Q: The target is a DUF721 domain-containing protein from Candidatus Cloacimonadota, possibly just one domain of it: MTIFRYPAKPMALTQISYYGKRLALRLGGERYRGYICLYQNWKDVVGDLLAQKSYPLRFQDGILYVAVQNNSWQQELLLHKEEIIFKCVRACQQEIRDLLFYIRS

The starting binder is a nanobody, numbered sequentially along its chain: DVQLVESGGGLVQAGGSLRLSCAASGFTFSTAVMYWGRQAPGKGREWVSGITPPINYTAYASSVKGRFTISRDNAKNTLYLQMNNLKPEDTALYYCVKETRENGVPGYSSETLDYWGQGTQVTVSS

The two are predicted to dock like this:
């Protein structure tokens, strides 16, 4: 089981406070399962080439965060953003509000 | 054999509306992932709108969101695209597409096996 890591600056997993100690593991696990499905199906969603140039970082509050090699590949992914979201929902039955990209040089 | 037959295209003035239909056969329609694609003159194919069971999630390209509505009628094995407030840039050959599993973004996967109809022409005059 992959352990979720906080980003360098605090981004709220404020949602831990919503669940209480007894429920936190189950609810955090369900959100983490959504990320795992998206990560495992990323190649099927974007195709072999774009999967070599990008990968899901995390999935939080309906937003999928994606690492991308450079600006050129980011623009290619942005051109297909709505289609990528559609295919993620098809693959994982997971509501996705937005897709955000981080360059990883 | 998978068959997809589009209809409802035509010539319309800007601001007008058209409804496209796609009669489907040769597969279980109610469980199929379907979308509309289009190809403008001298351009590559563009994904327009999709609908996926079982939750019937719908999605739209940014250029058509708020103007186009995808829907399906499982009793008639028919996919629809309602196009409102049409613009000259919507001029294209419109295709009904049955998605196969494991497709990537067009042009980036060598394993794309989607089934495409022959298309219906939509021409929007200014």
């Amino acid at each position: 089981m992959t352990i979720f890591r906080y980003p360098a600056k605090p981004m709220a997993l404020t949602q831990i406070s919503y669940y209480g100690k007894r429920l936190a593991l189950r609810l955090g696990g369900e959100r983490y399962r959504g990320y795992i499905c998206l990560y495992q199906n990323w190649k099927d969603v974007v195709g072999d080439l774009l999967a070599q140039k990008s990968y899901p970082l995390r999935f939080q509050d309906g937003i999928l965060y994606v690492a991308v090699q450079n600006n050129s590949w980011q623009q290619e992914l942005l051109l297909h953003k709505e289609e990528i979201i559609f295919k993620c929902v098809r693959a994982c039955q997971q509501e996705i509000r937005d897709l955000l990209f981080y360059i990883r040089s | 054999d998978v068959q997809l037959v589009e209809s409802g295209g035509g010539l319309v003035q800007a601001g007008g509306s058209l409804r496209l239909s796609c009669a489907a056969s040769g597969f279980t329609f109610s469980t199929a992932v379907m979308y509309w694609g289009r190809q403008a003159p001298g351009k590559g194919r563009e994904w327009v709108s999709g609908i996926t069971p079982p939750i019937n999630y719908t999605a739209y390209a940014s250029s058509v969101k708020g103007r186009f509505t995808i829907s399906r009628d499982n009793a008639k094995n028919t996919l629809y695209l309602q196009m409102n407030n049409l613009k000259p840039e919507d001029t294209a050959l419109y295709y009904c597409v049955k998605e196969t599993r494991e497709n990537g973004v067009p042009g980036y996967s060598s394993e794309t096996l989607d089934y495409w109809g022959q298309g219906t022409q939509v021409t929007v005059s200014s």

A: Every structure and binding outcome here is computed rather than measured.

Q: For the first round, rate tryptophan in place of the nanobody's Met34 with histidine in place of Ile51: helps, hurts, or neutral?

A: Neutral, by prediction. Both positions only graze the target's Phe86, before and after. The pose shifts, bringing the binder's Pro54 against target Gln93 and its Ile55 against target Val89, but with no clear benefit. The starting sequence remains the working design.

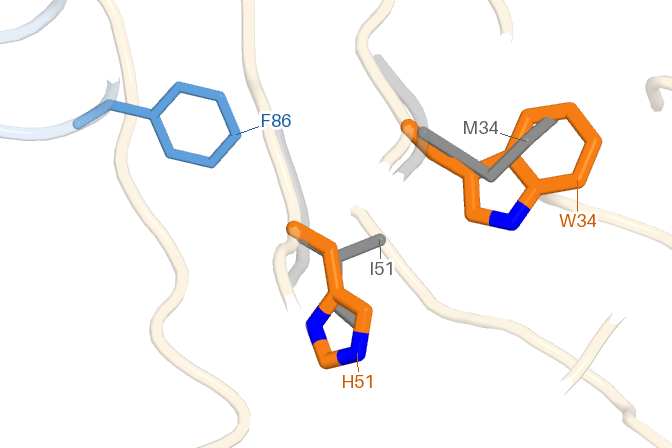
Tryptophan in place of Met34 and histidine in place of Ile51 near target Phe86, with old side chains gray, new ones orange and target residues blue. In every panel, a dashed line is a polar contact in that particular model; some don't hold up in repeat predictions, and the text doesn't count them.

Q: True or false: tyrosine in place of Arg101, in CDR3, strengthens binding.

A: False; predicted binding gets weaker. The arginine only brushes the target's Asn41 and Arg90, and the variant cannot be placed reliably. Such light contacts don't explain the loss. The replacement is dropped.

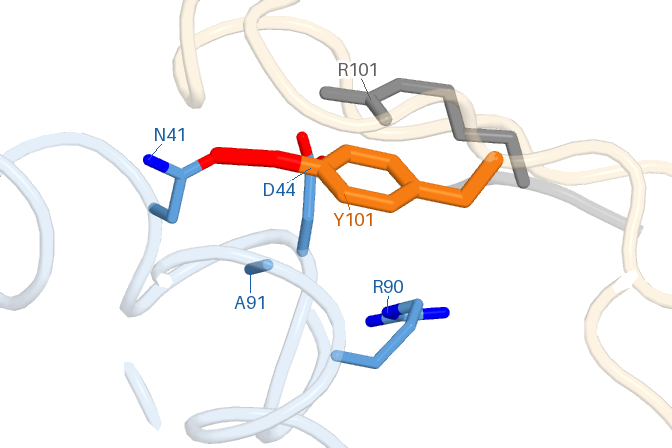
Tyrosine in place of Arg101, with target Asn41, Asp44 and Arg90.

Q: Is lysine in place of Tyr57, with serine in place of Ala59, something I'd regret ordering?

A: Probably; modelled binding gets much worse, with no dependable pose. In CDR2, Tyr57 rests against the target's Phe86 and Val89, and Ala59 against Phe86. Charged or polar side chains plausibly suit this hydrophobic patch poorly, though neither replacement can be blamed alone. Both are discarded.

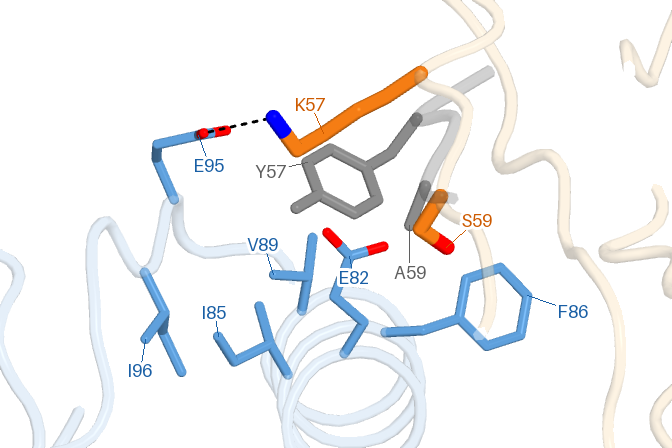
Lysine in place of Tyr57 and serine in place of Ala59, with target Phe86 and Val89.

Q: Characterise the outcome of arginine in place of Tyr57 with tyrosine in place of Arg101.

A: Severely impaired binding is predicted, and the pose is uncertain. The ring covering target Phe86 and Val89 is gone again, but tyrosine at 101 is already unfavorable alone, so both may contribute. The working design stands.

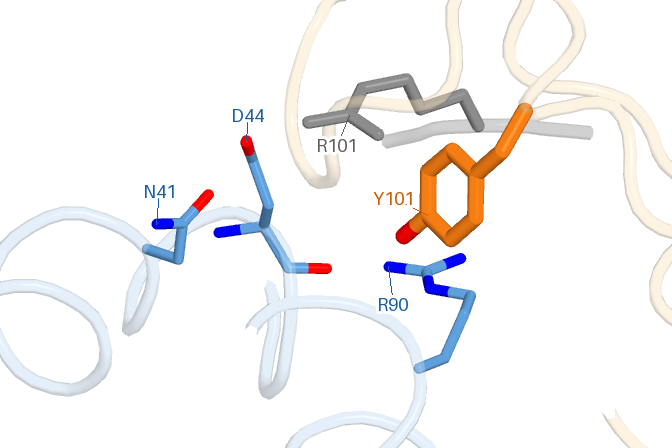
Tyrosine in place of Arg101, laid onto the earlier pose near target Asn41, Asp44 and Arg90.

Q: Would tyrosines in place of Asn103 and Val105 leave the nanobody binding any differently?

A: No, essentially no differently in the model. Val105 sits against the target's Val46, His80 and Ile84, whereas its successor finds no stable partner. Position 103 goes from skimming target Asp44, Lys87 and Arg90 to leaning on Gln93 as the pose shifts. Gain and loss may cancel, and neither replacement is kept.

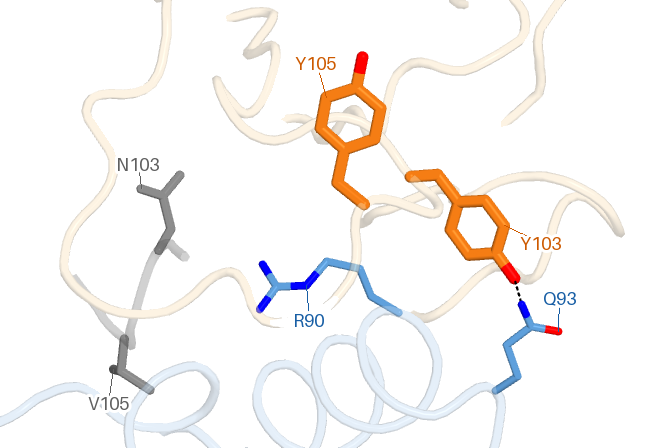
Tyrosines in place of Asn103 and Val105, with target Arg90 and Gln93.

Q: Does threonine in place of Ile55, with methionine in place of Tyr57, weaken or strengthen the association?

A: It is predicted to weaken it greatly, leaving no trustworthy pose. Ile55 has no lasting target contact here, so suspicion falls on losing Tyr57 from target Phe86 and Val89, although the pair doesn't prove it. Both are set aside.

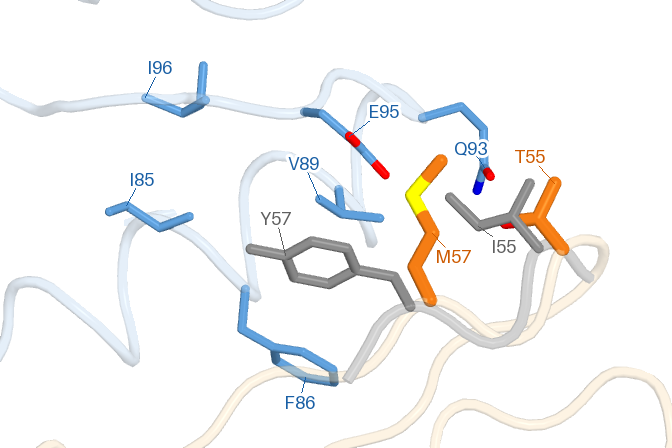
Threonine in place of Ile55 and methionine in place of Tyr57, with target Phe86, Val89 and Gln93.

Q: Rate threonine in place of Pro53 with glycine in place of Tyr108.

A: It helps, by prediction. Pro53 hardly reaches the target's Gln93, while threonine makes a hydrogen bond to it involving the backbone. In CDR3, Tyr108 gives up packing against target Leu50 and Glu76 and a hydrogen bond to Glu76; the glycine instead bonds backbone to backbone with target Asp48 and Leu49.

The binder's Pro54 and Ile55 also settle against Gln93, and Tyr57 reaches target Ile85. Both loops may fit more closely, though the credit can't be divided. This becomes the working design.

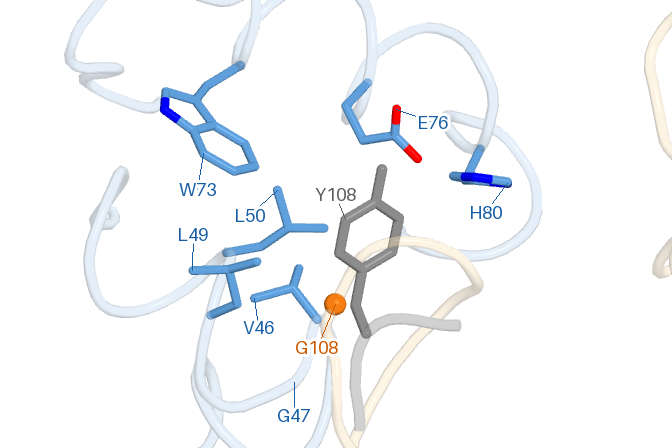
Glycine in place of Tyr108, with target Leu49, Leu50 and Glu76.

Q: True or false: methionine in place of Tyr57, by itself, strengthens binding.

A: False; computed binding gets far weaker and the pose becomes unreliable. This isolates Tyr57, which now covers target Ile85, Phe86 and Val89. Methionine is hydrophobic too, so the patch seems to need a broad, rigid ring as well. Tyr57 stays.

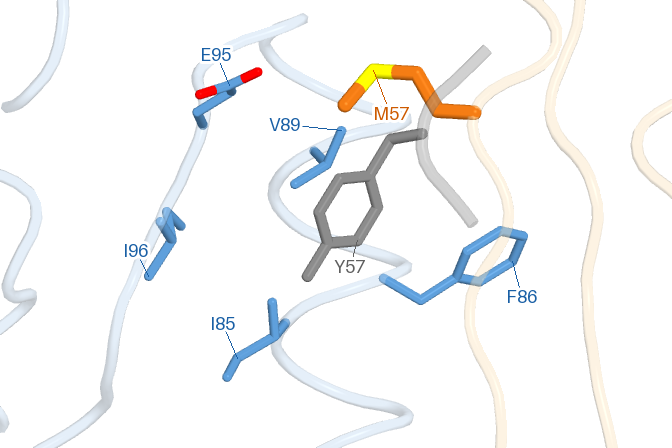
Methionine in place of Tyr57, with target Ile85, Phe86 and Val89.

Q: Would I regret ordering tyrosine in place of Glu102 with valine in place of Gly104?

A: Probably; predicted binding is much worse, with no convincing placement. Glu102 only grazes target Asp44, but Gly104 hydrogen-bonds to it backbone to backbone. A branched side chain could obstruct that close approach, though the tyrosine may also matter. Neither is adopted.

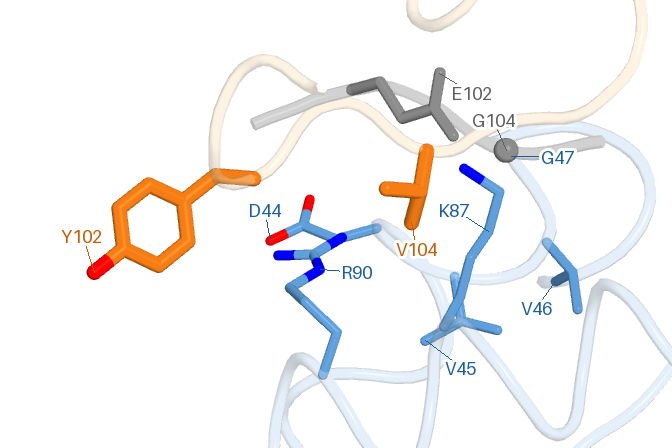
Tyrosine in place of Glu102 and valine in place of Gly104, laid onto the earlier pose near target Asp44 and Lys87.

Q: Characterise serine in place of Thr52 with proline in place of Tyr57.

A: Heavily impaired binding, in the model, with the pose unresolved. Thr52 lies against target Phe86 and Arg90, and serine lacks its methyl group. Proline removes the ring over target Ile85, Phe86 and Val89 and constrains the backbone, which could be enough by itself. The pair is rejected.

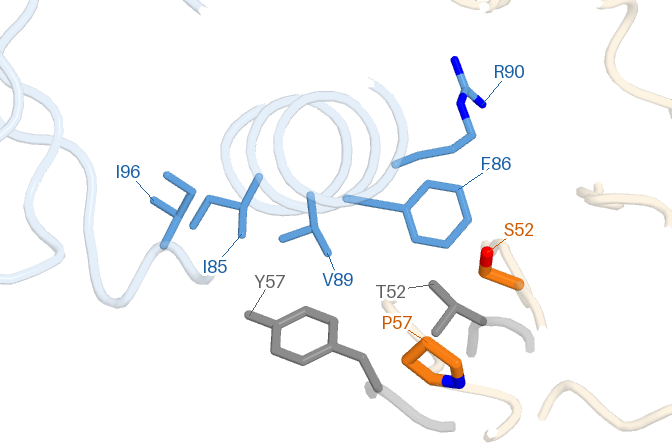
Serine in place of Thr52 and proline in place of Tyr57, with target Phe86, Val89 and Arg90.

Q: Would leucines in place of Gly50 and Gly108 change binding?

A: Yes, the nanobody is expected to bind much more weakly. Gly50 sits at the edge of target Phe86, and Gly108 bonds to the backbone of target Asp48 and Leu49. The variant docks differently, with its Leu50 against target Lys21 and Leu25 and its Leu108 making a backbone hydrogen bond with target Tyr18. The original fit may lack room for the added bulk. Both glycines stay.

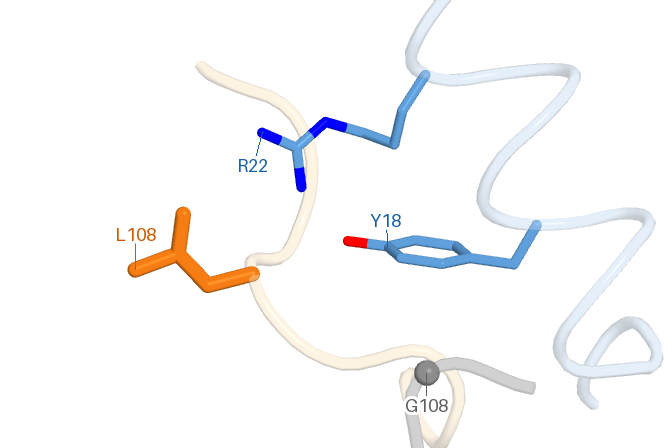
Leucine in place of Gly108, with target Tyr18 and Arg22.

Q: Does serine in place of Val105 weaken or strengthen the association?

A: It weakens the predicted association. Val105 bonds backbone to backbone with target Val46 and nestles against His80, Glu83 and Lys87; serine holds none of these. The pose shifts, and the binder loses Glu99's salt bridge to target Lys87 and Ser110's hydrogen bond to target Asp48's backbone. Valine may steady this loop, although the earlier tyrosine here, paired with another replacement, loses contact without a net cost. Val105 stays.

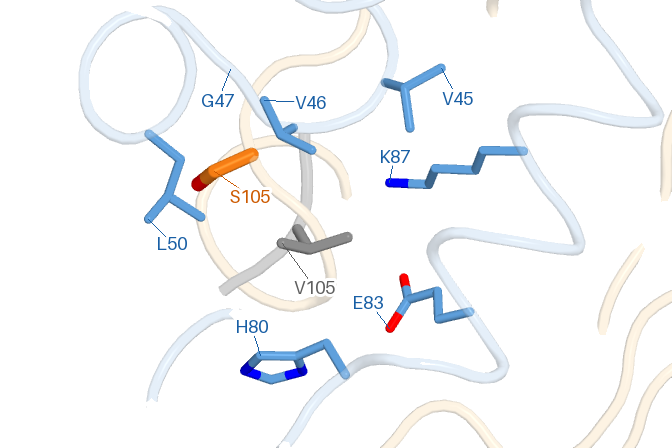
Serine in place of Val105, with target Val46, His80, Glu83 and Lys87.

Q: Rate aspartate in place of Glu99 with glycine in place of Ser110.

A: It helps, according to the prediction. Glu99 forms salt bridges with target Lys87 and Arg90; the shorter aspartate keeps only Arg90, still lying against it. Glycine loses Ser110's hydrogen bond to target Asp48, and the pose shifts. These contacts don't explain the gain, but the pair enters the working design.

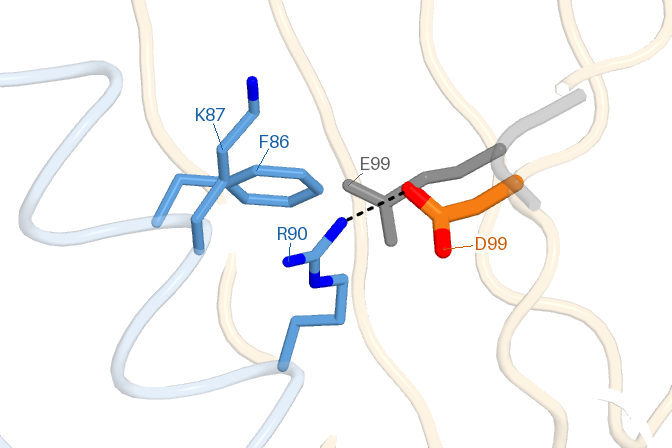
Aspartate in place of Glu99, with target Phe86, Lys87 and Arg90.

Q: True or false: aspartates in place of Thr53 and Tyr57 strengthen binding.

A: False; modelled binding gets far weaker, and no pose is credible. Thr53 has its backbone hydrogen bond with target Gln93 at stake, and Tyr57 its cover of target Ile85, Phe86 and Val89. A small, charged group is probably a poor match for that greasy surface. Neither is kept.

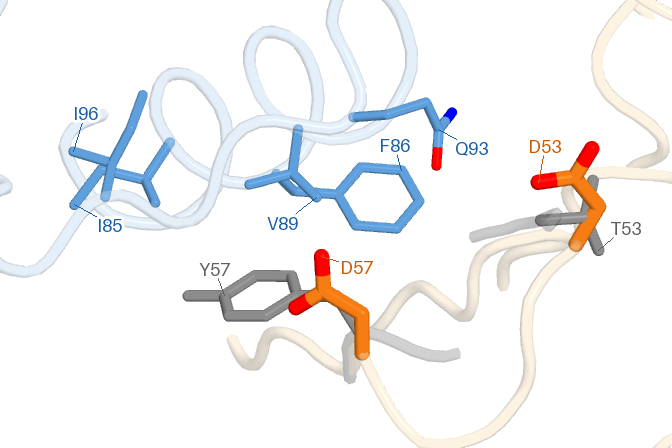
Aspartates in place of Thr53 and Tyr57, laid onto the earlier pose near target Phe86, Val89 and Gln93.

Q: Would I regret ordering tyrosine in place of Arg101 on the present working design?

A: No, it improves predicted binding. Arg101 now hydrogen-bonds to target Asn41, forms a salt bridge with Asp44 and lies against Arg90 and Ala91, putting its positive charge close to Arg90's. Tyrosine hydrogen-bonds to Asp44 and rests against Asp44, Arg90 and Ala91, presumably filling the site without that repulsion.

The same replacement hurts in the starting design, where position 101 scarcely meets the target, so its value seems to depend on how the loop is seated. It joins the working design.

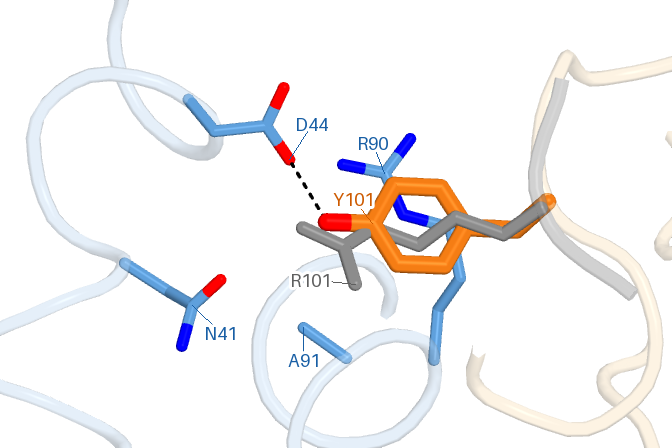
Tyrosine in place of Arg101, with target Asn41, Asp44, Arg90 and Ala91.

Q: Characterise glycine in place of Ile55 with arginine in place of Tyr101.

A: Greatly impaired binding is predicted. Arginine regains target Asn41 and the Asp44 salt bridge, but undoes the previous improvement. Glycine loses Ile55's packing and backbone hydrogen bond with target Gln93. As the pose shifts, the binder's Thr53 and Pro54 also leave Gln93, and Tyr57 trades target Ile85 for Glu95. This suggests Ile55 helps anchor CDR2. Both replacements are dropped.

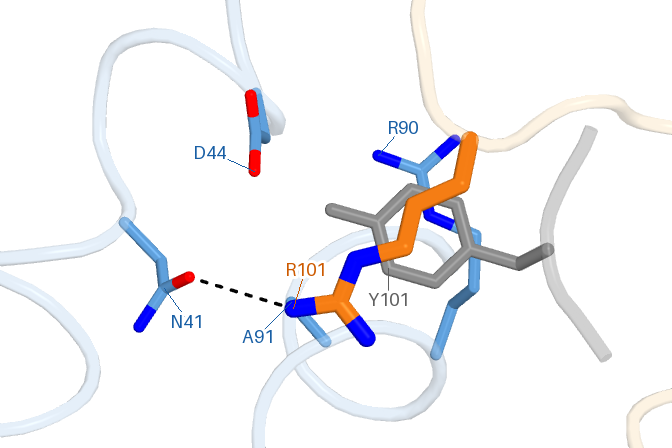
Arginine in place of Tyr101, with target Asn41, Asp44, Arg90 and Ala91.

Q: Would proline in place of Val33, in CDR1, alter binding?

A: Yes, it is computed to bind more weakly. Valine touches target Phe86 and Arg90, proline only Arg90. In the shifted pose the binder's Tyr35 reaches Phe86, but Tyr57 and Ala59 come off it. Val33 seems to hold the cluster around that ring together, and it stays.

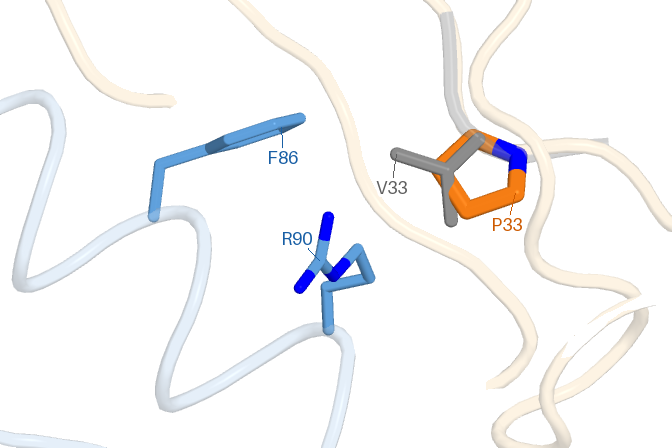
Proline in place of Val33, with target Phe86 and Arg90.

Q: Does serine in place of Thr53, with leucine in place of Ile55, weaken or strengthen the association?

A: It weakens it in the model. Serine keeps the backbone hydrogen bond with target Gln93. Leucine still leans on Gln93 but loses Ile55's hydrogen bond, and the pose shifts. Both original residues branch next to the backbone, which may help shape the loop. They remain.

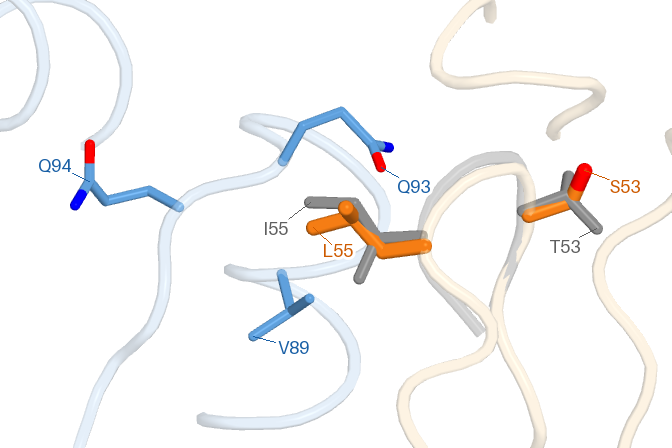
Serine in place of Thr53 and leucine in place of Ile55, with target Val89 and Gln93.

Q: Rate leucines in place of Gly50 and Tyr101.

A: They hurt badly, by prediction, and leave the pose in doubt. Leucine cannot make Tyr101's hydrogen bond to target Asp44, and at position 50 it may crowd target Phe86, which glycine only skims. Either could be responsible, and neither is kept.

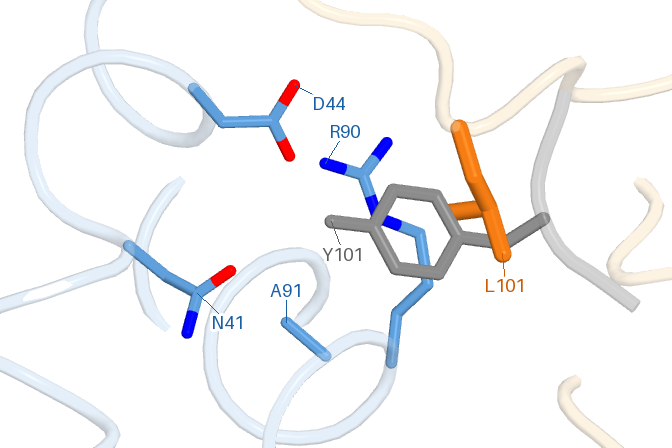
Leucine in place of Tyr101, laid onto the earlier pose near target Asp44, Arg90 and Ala91.

Q: Which design comes out best?

A: The working design carrying Thr53, Asp99, Tyr101, Gly108 and Gly110. It is predicted to bind far better than the start, with a confidently modelled interface: DVQLVESGGGLVQAGGSLRLSCAASGFTFSTAVMYWGRQAPGKGREWVSGITTPINYTAYASSVKGRFTISRDNAKNTLYLQMNNLKPEDTALYYCVKDTYENGVPGGSGETLDYWGQGTQVTVSS

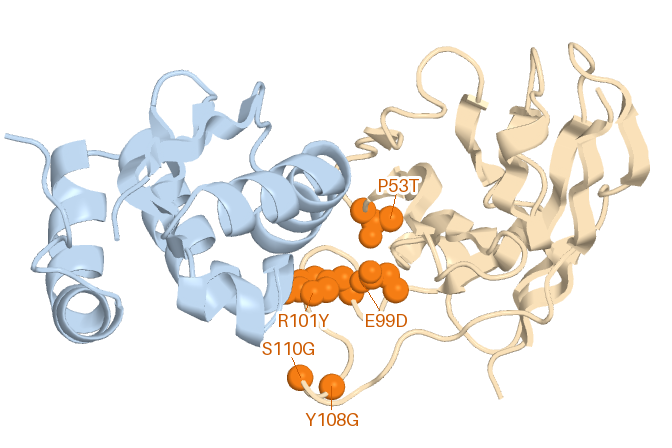
The whole final complex, with the target pale blue, the binder pale orange and side chains that differ from the start as orange spheres.

Q: What does this target want from a binder?

A: The predictions favor a snug, largely hydrophobic cluster around the target's helical Phe86, supplied by the binder's Val33, Trp47, Thr52, Tyr57 and Ala59. Tyr57 also covers target Ile85 and Val89, and every variant lacking it fares far worse. Beside this cluster, the binder's Thr53, Pro54 and Ile55 hold the target's loop residue Gln93 through packing and backbone hydrogen bonds.

They also favor matched charges: binder Lys65 opposite target Glu82, and an acid at 99 opposite target Arg90. Once CDR3 is suitably seated, position 101 does better with tyrosine, which lies against Arg90 and hydrogen-bonds to target Asp44, than with a positive charge.

The modelled results argue against losing the ring at 57, proline at 33, serine at 105 and disturbing the branched residues at 53 and 55. Larger side chains in place of the glycines at 50, 104 and 108 also look risky, though that evidence comes only from paired replacements.